# Mutating a minibinder against a Roadblock/LAMTOR2 domain

An isoleucine in a loop, with an aspartate and a proline close by, marks the binding site on this target, a Roadblock/LAMTOR2 domain-containing protein from Pseudonocardiaceae. The binder is a 90-residue miniprotein.

Target sequence: MDYDALAAELRALRENVPGITDTLIAASDGIPIIGDVVRNVDPAHISALAAADHGIARQAAEVMGLGGLSQTVVFGSEGYLAVYAINRMSLMVVLGDKGLNLGRLLHESRAVIDRVGAILTPLAQRPPNERNDPAGARGEDTLDRPESVTNSLAGRH

Starting binder: SEEEAEKEAIEIMKKLGFSENNVKTFLNTLRSKGIKVDVDYDKDKDILIIKLSREDPSKPISPDSQETLRLFVRWIFRDSPQKIRLIFVN

Backbone model:
Amino acid sequence: MDYDALAAELRALRENVPGITDTLIAASDGIPIIGDVVRNVDPAHISALAAADHGIARQAAEVMGLGGLSQTVVFGSEGYLAVYAINRMSLMVVLGDKGLNLGRLLHESRAVIDRVGAILTPLAQRPPNERNDPAGARGEDTLDRPESVTNSLAGRH
Amino acid sequence: SEEEAEKEAIEIMKKLGFSENNVKTFLNTLRSKGIKVDVDYDKDKDILIIKLSREDPSKPISPDSQETLRLFVRWIFRDSPQKIRLIFVN
């Protein structure tokens, strides 16, 4: 799993689109996965809200025959919430202030979604047996060498 | 009992230098998904052991959810120097 690539994509999107305040990848079931500048928003709450928003919108798209849901945008007087479907398992969540450039976000997000989706594909489509066989993930210490968690121990000072 | 386990997890992790806000976010996420947590610190190995299981044992944590939770733990505790061992219990 290329955790650093995910973090870099979220950071680059925020840096390339004026008005983005926070970015986050969440599971479709509302578990946060990774965030960039998520300090003024509880990641648990925004992930749950994004999942609920996506679920309602996905059902609406199905009922109305609109095809697969790609995104939703909530327009508020003080900002925006954009939720993008990355794949069946993952969402990209973007918060923006009043200065958010929605047109730029729409343009930049397409390539970001494709690249993030490619990074996440082994997670979303990996067969359970194949994933579990070499590491013994079922109740074993698949993560007892948590390189990913240990790597996230980068500097508290 | 689950409430007591969460309080104990907070106390242990705070003493190990974890961000209290991040621990609460972690626990709130687990609770919202019906996931129980048991935390134990192994002083000999200097490793925090986090065991996760479903409140309903007939519905174990799926492989996809396990992978999602591994990523979440990596991210939410990215600033802690503490080594973590994450275990999914059926």

All structures and outcomes here are computed predictions, and real binding may differ.

The binder initially sets helices 2 and 3 against that isoleucine, target I31, while its strand 3 meets the target's C-terminal stretch. Mutations are always in the binder. Each variant is made from and compared with the parent, the best design so far, and is dropped unless it becomes the new parent.

## T29N/R85N

How does T29N/R85N affect complex formation?

T29, in helix 2, rests against target I31 and P32, while R85, in strand 3, grazes target D141. Complex formation is predicted to be strongly disfavoured, and no reliable binding arrangement emerges. Asparagine may be too polar for that greasy patch, though R85N could share the blame.

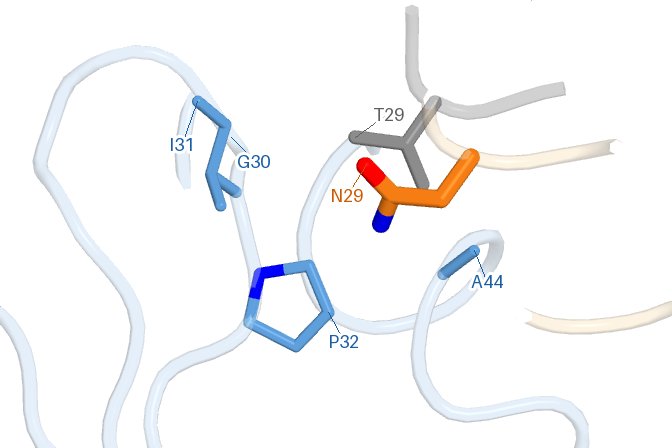
T29N beside target I31, P32 and A44, with the old side chain gray, the new one orange and target residues blue. These views use one predicted model apiece and draw its polar contacts as dashes; the text follows the consensus of the predictions, so the two can differ.

## K33Y/Q66Y/F72M

Can K33Y/Q66Y/F72M be ordered without fear of losing predicted binding?

K33, in helix 2, hydrogen-bonds to the backbone of target D29 and lies against D29 and I31. In helix 3, F72 covers target I31 and P32, and Q66 has no lasting contact. No, predicted binding drops sharply, and the binder's placement becomes uncertain. Losing both lysine's amine and phenylalanine's ring may weaken the hold on this loop.

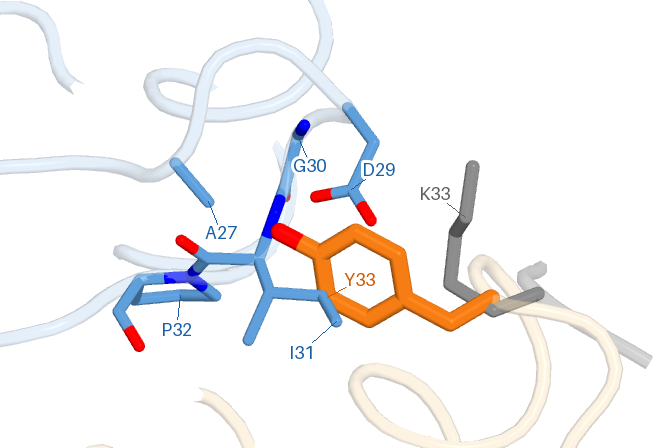
K33Y, laid onto the parent's pose, near target D29, I31 and P32.

## R74L/L86Q

What's the binding verdict on R74L/L86Q?

R74, in helix 3, leans on target Y3 and V149, and L86, in strand 3, brushes target E140. The verdict is unfavourable, with weaker predicted binding and no dependable model of the complex. Leucine may lack arginine's reach, or glutamine may unsettle the strand.

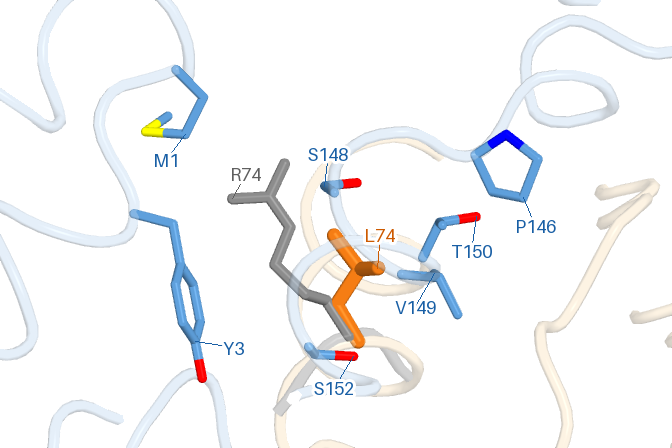
R74L, laid onto the parent's pose, near target Y3 and V149.

## T68S

After T68S, does predicted binding go down?

T68, in helix 3, sits against target I31 and I33. No, predicted binding goes up, and this variant becomes the parent.

S68 keeps the I31 contact and hydrogen-bonds to target D29. The binder repositions, adding hydrogen bonds from S65 to target D29, N28 to target D42, and the L71 backbone to target Y3. T25 loses its bond to target D42 and its contact with A44, and W75 loses its bond to the target's G35 backbone. Removing threonine's methyl group probably lets the helix settle with hydroxyls facing the aspartate.

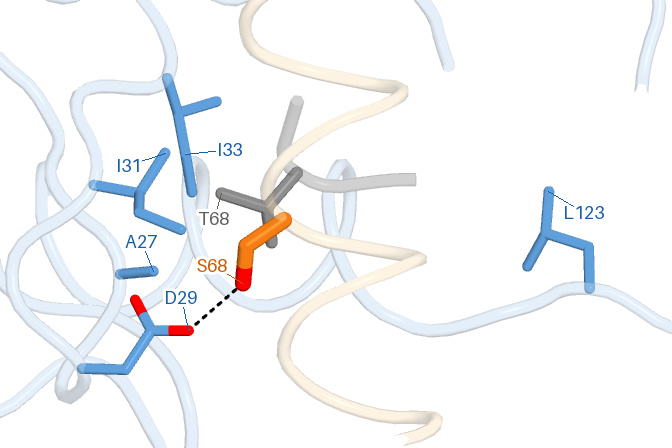
T68S among target D29, I31 and I33.

## S19K/T29V

What does S19K/T29V do to complex formation?

Loop residue S19 makes no steady contact, and T29 now rests on target I31 alone. Complex formation is predicted to be disfavoured. V29 also reaches target P32 and A44, but the binder moves and I84, in strand 3, loses its backbone pairing with target L143. That loss may outweigh the added nonpolar contact.

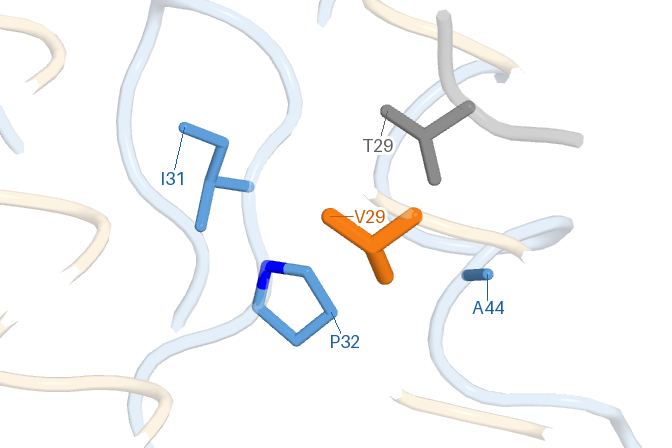
T29V beside target I31, P32 and A44.

## L86M/V89S

Is L86M/V89S safe to order?

In strand 3, L86 now nestles against target L143, while V89 has no regular target partner. No, binding is expected to fall steeply. M86 only skims L143, and in the altered arrangement I84 unpairs from that residue and T29 leaves target I31. Flexible methionine may fit less well, or serine may destabilize the strand.

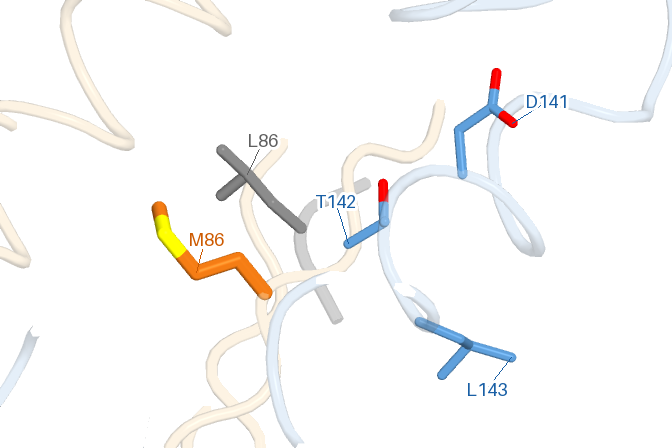
L86M near target D141, T142 and L143.

## K33Y/D79S

What's the verdict on K33Y/D79S?

K33 bonds to the target's D29 backbone and touches I31, whereas loop residue D79 has no stable contact. Predicted binding is much weaker, with no trustworthy placement. Both K33Y variants fare badly, suggesting that a rigid ring cannot replace lysine's flexible, amine-tipped chain, although neither tests it alone.

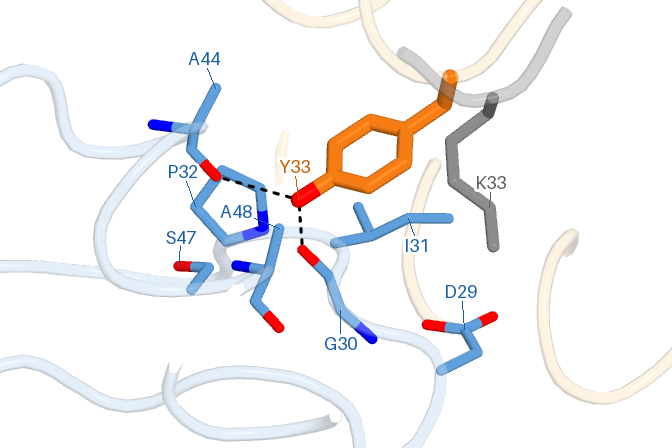
K33Y near target D29, I31 and P32.

## S65T/D79G/S80T

Is binding expected to fall after S65T/D79G/S80T?

S65, in helix 3, hydrogen-bonds to target D29. In the loop, D79 is unengaged and S80 grazes target R145. Yes, predicted binding goes down. T65 preserves the bond and T80 brushes target P146, but the binder slides and N28 releases target D42. The loop mutations may be responsible, since glycine adds flexibility.

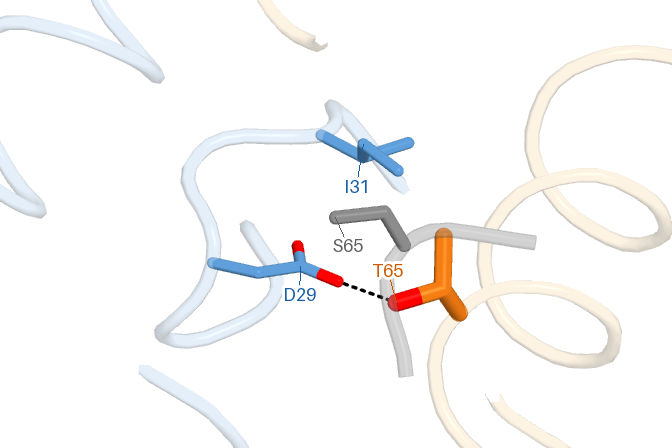
S65T beside target D29 and I31.

## S80Q/Q82T

How does complex formation respond to S80Q/Q82T?

Loop residues S80 and Q82 both touch target R145 only faintly. The prediction is less favourable complex formation. The binder moves, and neither replacement keeps a steady contact. Such small losses do not readily explain the result.

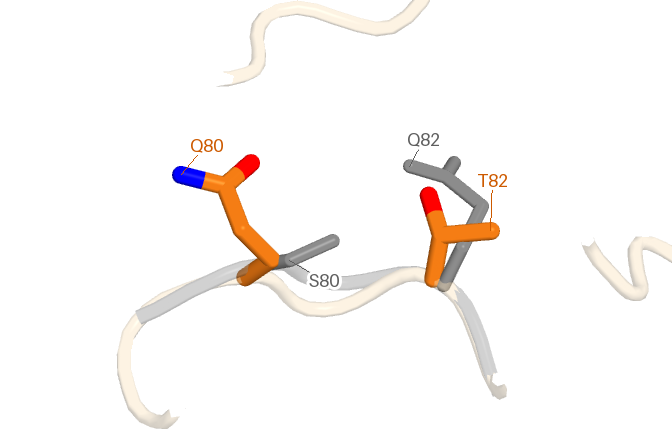
S80Q/Q82T, with the old binder laid onto the new pose and no target residue close enough to draw.

## I87E

Can I87E be ordered without risk to predicted binding?

I87, in strand 3, has no persistent target contact. No, modelled binding drops. E87 finds no partner either, and I84 loses its pairing with target L143 as the binder shifts. Glutamate suits strands less well than isoleucine and may also be repelled by nearby target E140 and D141.

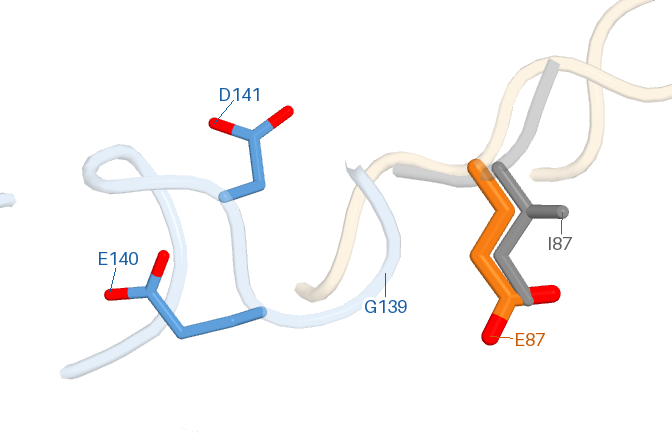
I87E near target G139, E140 and D141.

## S19K/T29V/S80T

Where does S19K/T29V/S80T leave predicted binding?

S19 is unengaged, T29 touches target I31, and S80 skims target R145. Binding is computed to be weaker. V29 again adds target P32 and A44, T80 grazes target A154, and R74 gains target L153. However, the displaced binder loses the bonds from N28 to target D42 and I84 to target L143, which probably matter more.

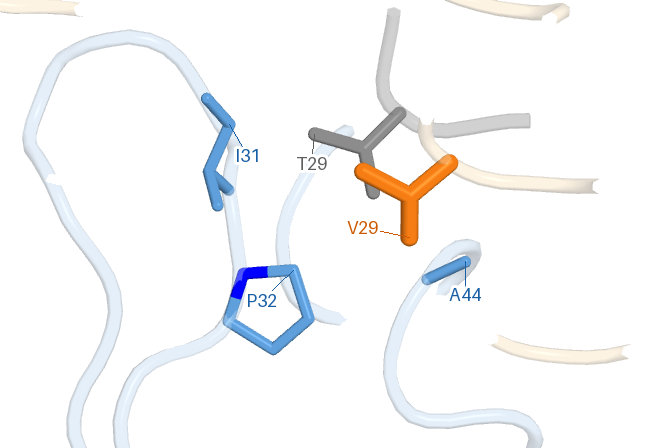
T29V next to target I31, P32 and A44.

## R70Y/L71N/K83Y

Is R70Y/L71N/K83Y predicted to lower binding?

In helix 3, R70 brushes target L143, while L71 lies against target M1 and I33 and bonds through its backbone to Y3. K83, in strand 3, has no steady partner. Yes, predicted binding falls a long way, and no convincing complex forms. Polar asparagine in leucine's hydrophobic niche is a plausible cause, but the tyrosines may contribute.

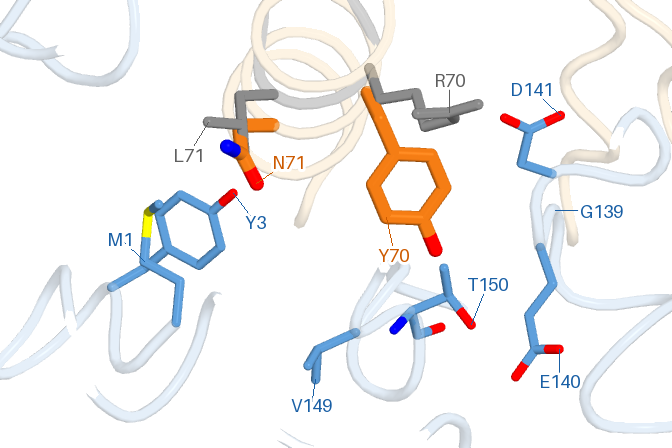
R70Y and L71N near target M1, Y3 and D141.

## T29V

What does T29V alone do to complex formation?

T29 rests on target I31. Complex formation is predicted to be disfavoured. V29 once more contacts target I31, P32 and A44, and the binder moves. This mutation is therefore costly by itself, despite touching more of the target. With the asparagine result, this hints that threonine's combination of methyl and hydroxyl suits the position.

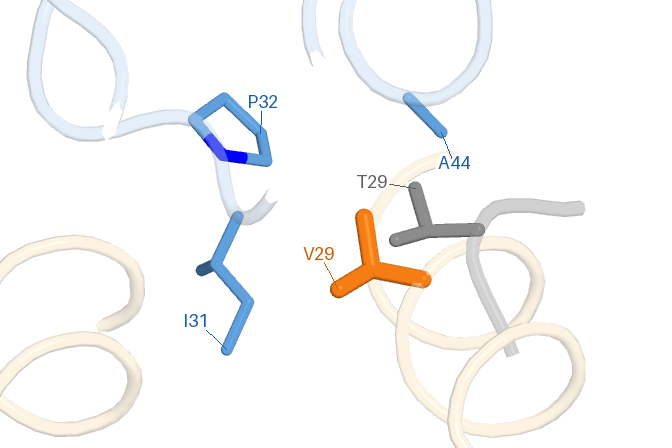
T29V against target I31, P32 and A44.

## N21S/S32N

Can N21S/S32N be ordered without worrying about predicted binding?

Neither N21 nor S32, both in helix 2, contacts the target consistently. Yes, predicted binding improves greatly, and this variant becomes the parent.

N32 hydrogen-bonds to the backbone of target A44, and as the binder adjusts, T25 regains its bond to target D42. Asparagine's longer reach may bridge a gap that serine cannot. S21 stays unengaged, but an indirect contribution cannot be excluded.

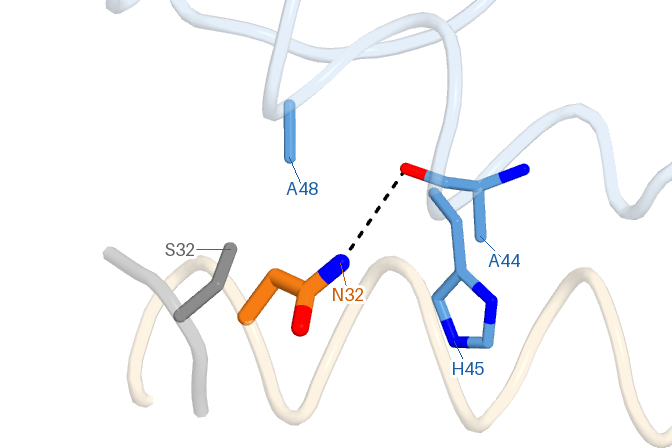
S32N near target A44, H45 and A48.

## F18M/S19K/S65T

What's the binding verdict on F18M/S19K/S65T?

Loop residues F18 and S19 make no lasting contacts, and S65 bonds to target D29. The verdict is favourable: predicted binding is stronger, and this variant becomes the parent.

T65 keeps the bond, M18 and K19 remain unengaged, and the binder repositions. These contacts do not explain the gain. S19K and S65T both appeared in poorer variants, so their company may matter, but F18M has not been tested alone.

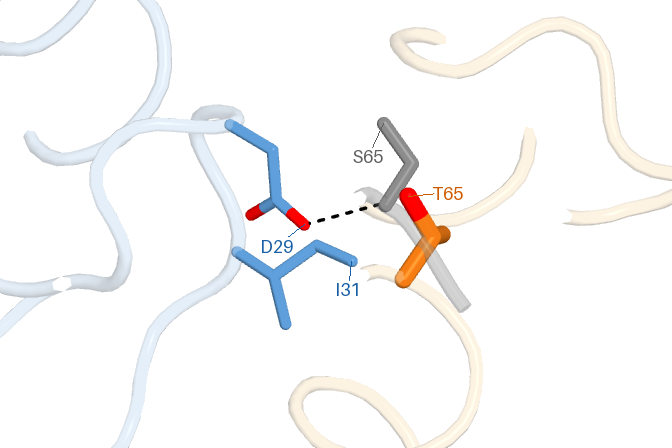
S65T next to target D29 and I31.

## T65K/F72W/W75L

After T65K/F72W/W75L, does modelled binding decline?

Along helix 3, T65 bonds to target D29, F72 covers target I31 and P32, and W75 spans target Y3, I33, I34, G35 and P43. Yes, expected binding declines severely, leaving the binder's position unresolved. Lysine removes a hydroxyl, tryptophan may crowd position 72, and leucine probably underfills the space at 75. Their effects cannot be separated.

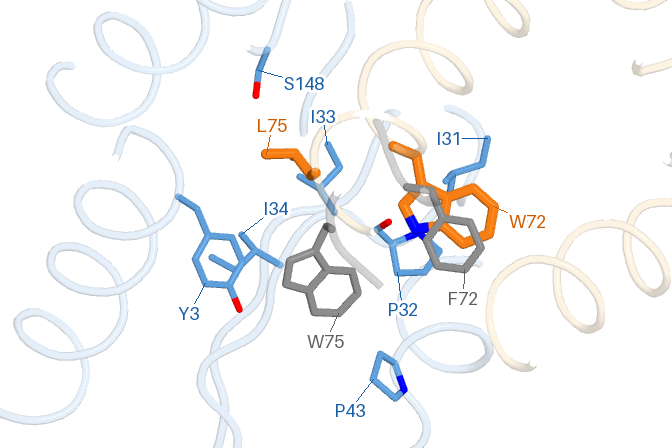
W75L and F72W among target Y3, I31, P32, I33, I34 and P43.

## Q66H

How does Q66H affect complex formation?

Q66, in helix 3, has no steady target contact. Complex formation is predicted to be strongly disfavoured, with no reliable arrangement. The contacts offer no explanation. Tyrosine here also belonged to a much poorer variant, so a ring may disturb this part of the helix.

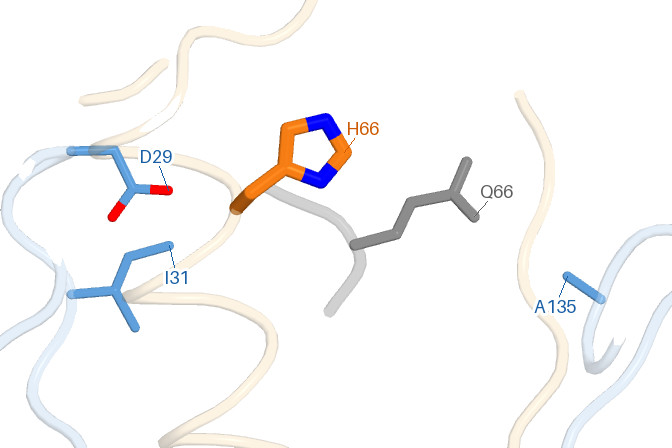
Q66H, laid onto the parent's pose, near target D29, I31 and A135.

## L69V/F72L/F88H

Is L69V/F72L/F88H a safe order?

L69, in helix 3, presses on target I31, F72 covers target I31 and P32, and F88, in strand 3, has no regular partner. No, predicted binding drops. L72 retains its contacts and H88 stays unengaged, but V69 only grazes I31. The binder moves, and N32 loses its bond to target A44. Smaller side chains probably enclose I31 less snugly.

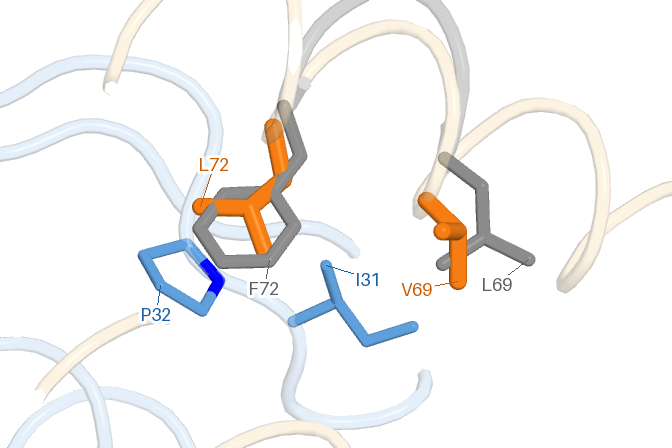
F72L and L69V beside target I31 and P32.

## The best design

The best design carries F18M/S19K/N21S/S32N/S65T/T68S. It is predicted to bind far better than the starting binder, and its interface is modelled with confidence.

Final binder: SEEEAEKEAIEIMKKLGMKESNVKTFLNTLRNKGIKVDVDYDKDKDILIIKLSREDPSKPISPDTQESLRLFVRWIFRDSPQKIRLIFVN

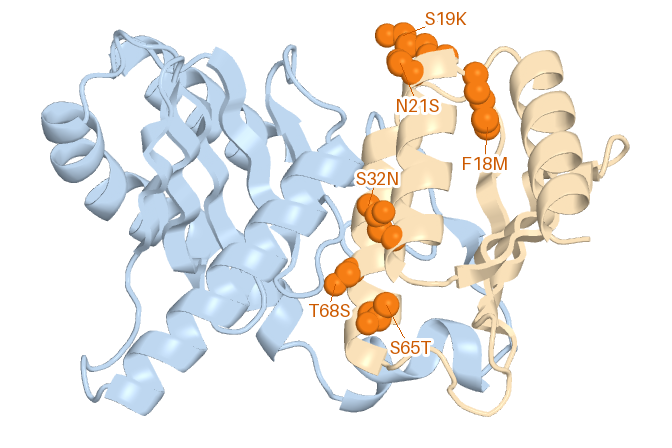
The whole final complex, with the target pale blue, the binder pale orange and side chains that differ from the start as orange spheres.

## What does this target want from a binder?

The predictions favour a close hydrophobic fit around target I31 and P32, provided by binder T29, L69 and F72. Next to these, a leucine at 71 meets target M1, I33 and L123, and a broad tryptophan at 75 reaches from target Y3 to P43. Support for these choices comes mostly from combined mutations.

Around that core, the predictions favour well-placed polar groups. Serine at 68, the only mutation predicted to help when tried alone, joins a hydroxyl at 65 in bonding to target D29, whose backbone also bonds to binder K33. Binder T25 and N28 engage target D42, and asparagine at 32 reaches the target's A44 backbone. In the final model, binder D64 and R70 form salt bridges with target R88 and D141, respectively.

Strand 3 adds backbone pairing, from binder I84 to target L143 and binder L86 to target D141. Several variants predicted to be weaker lose the I84 pairing.

The predictions argue against T29V, Q66H and I87E individually and, less directly, against tyrosine at 33 or smaller or more polar replacements in the hydrophobic core. Extra contact does not guarantee better predicted binding, and a residue without steady target contact is not necessarily free to change.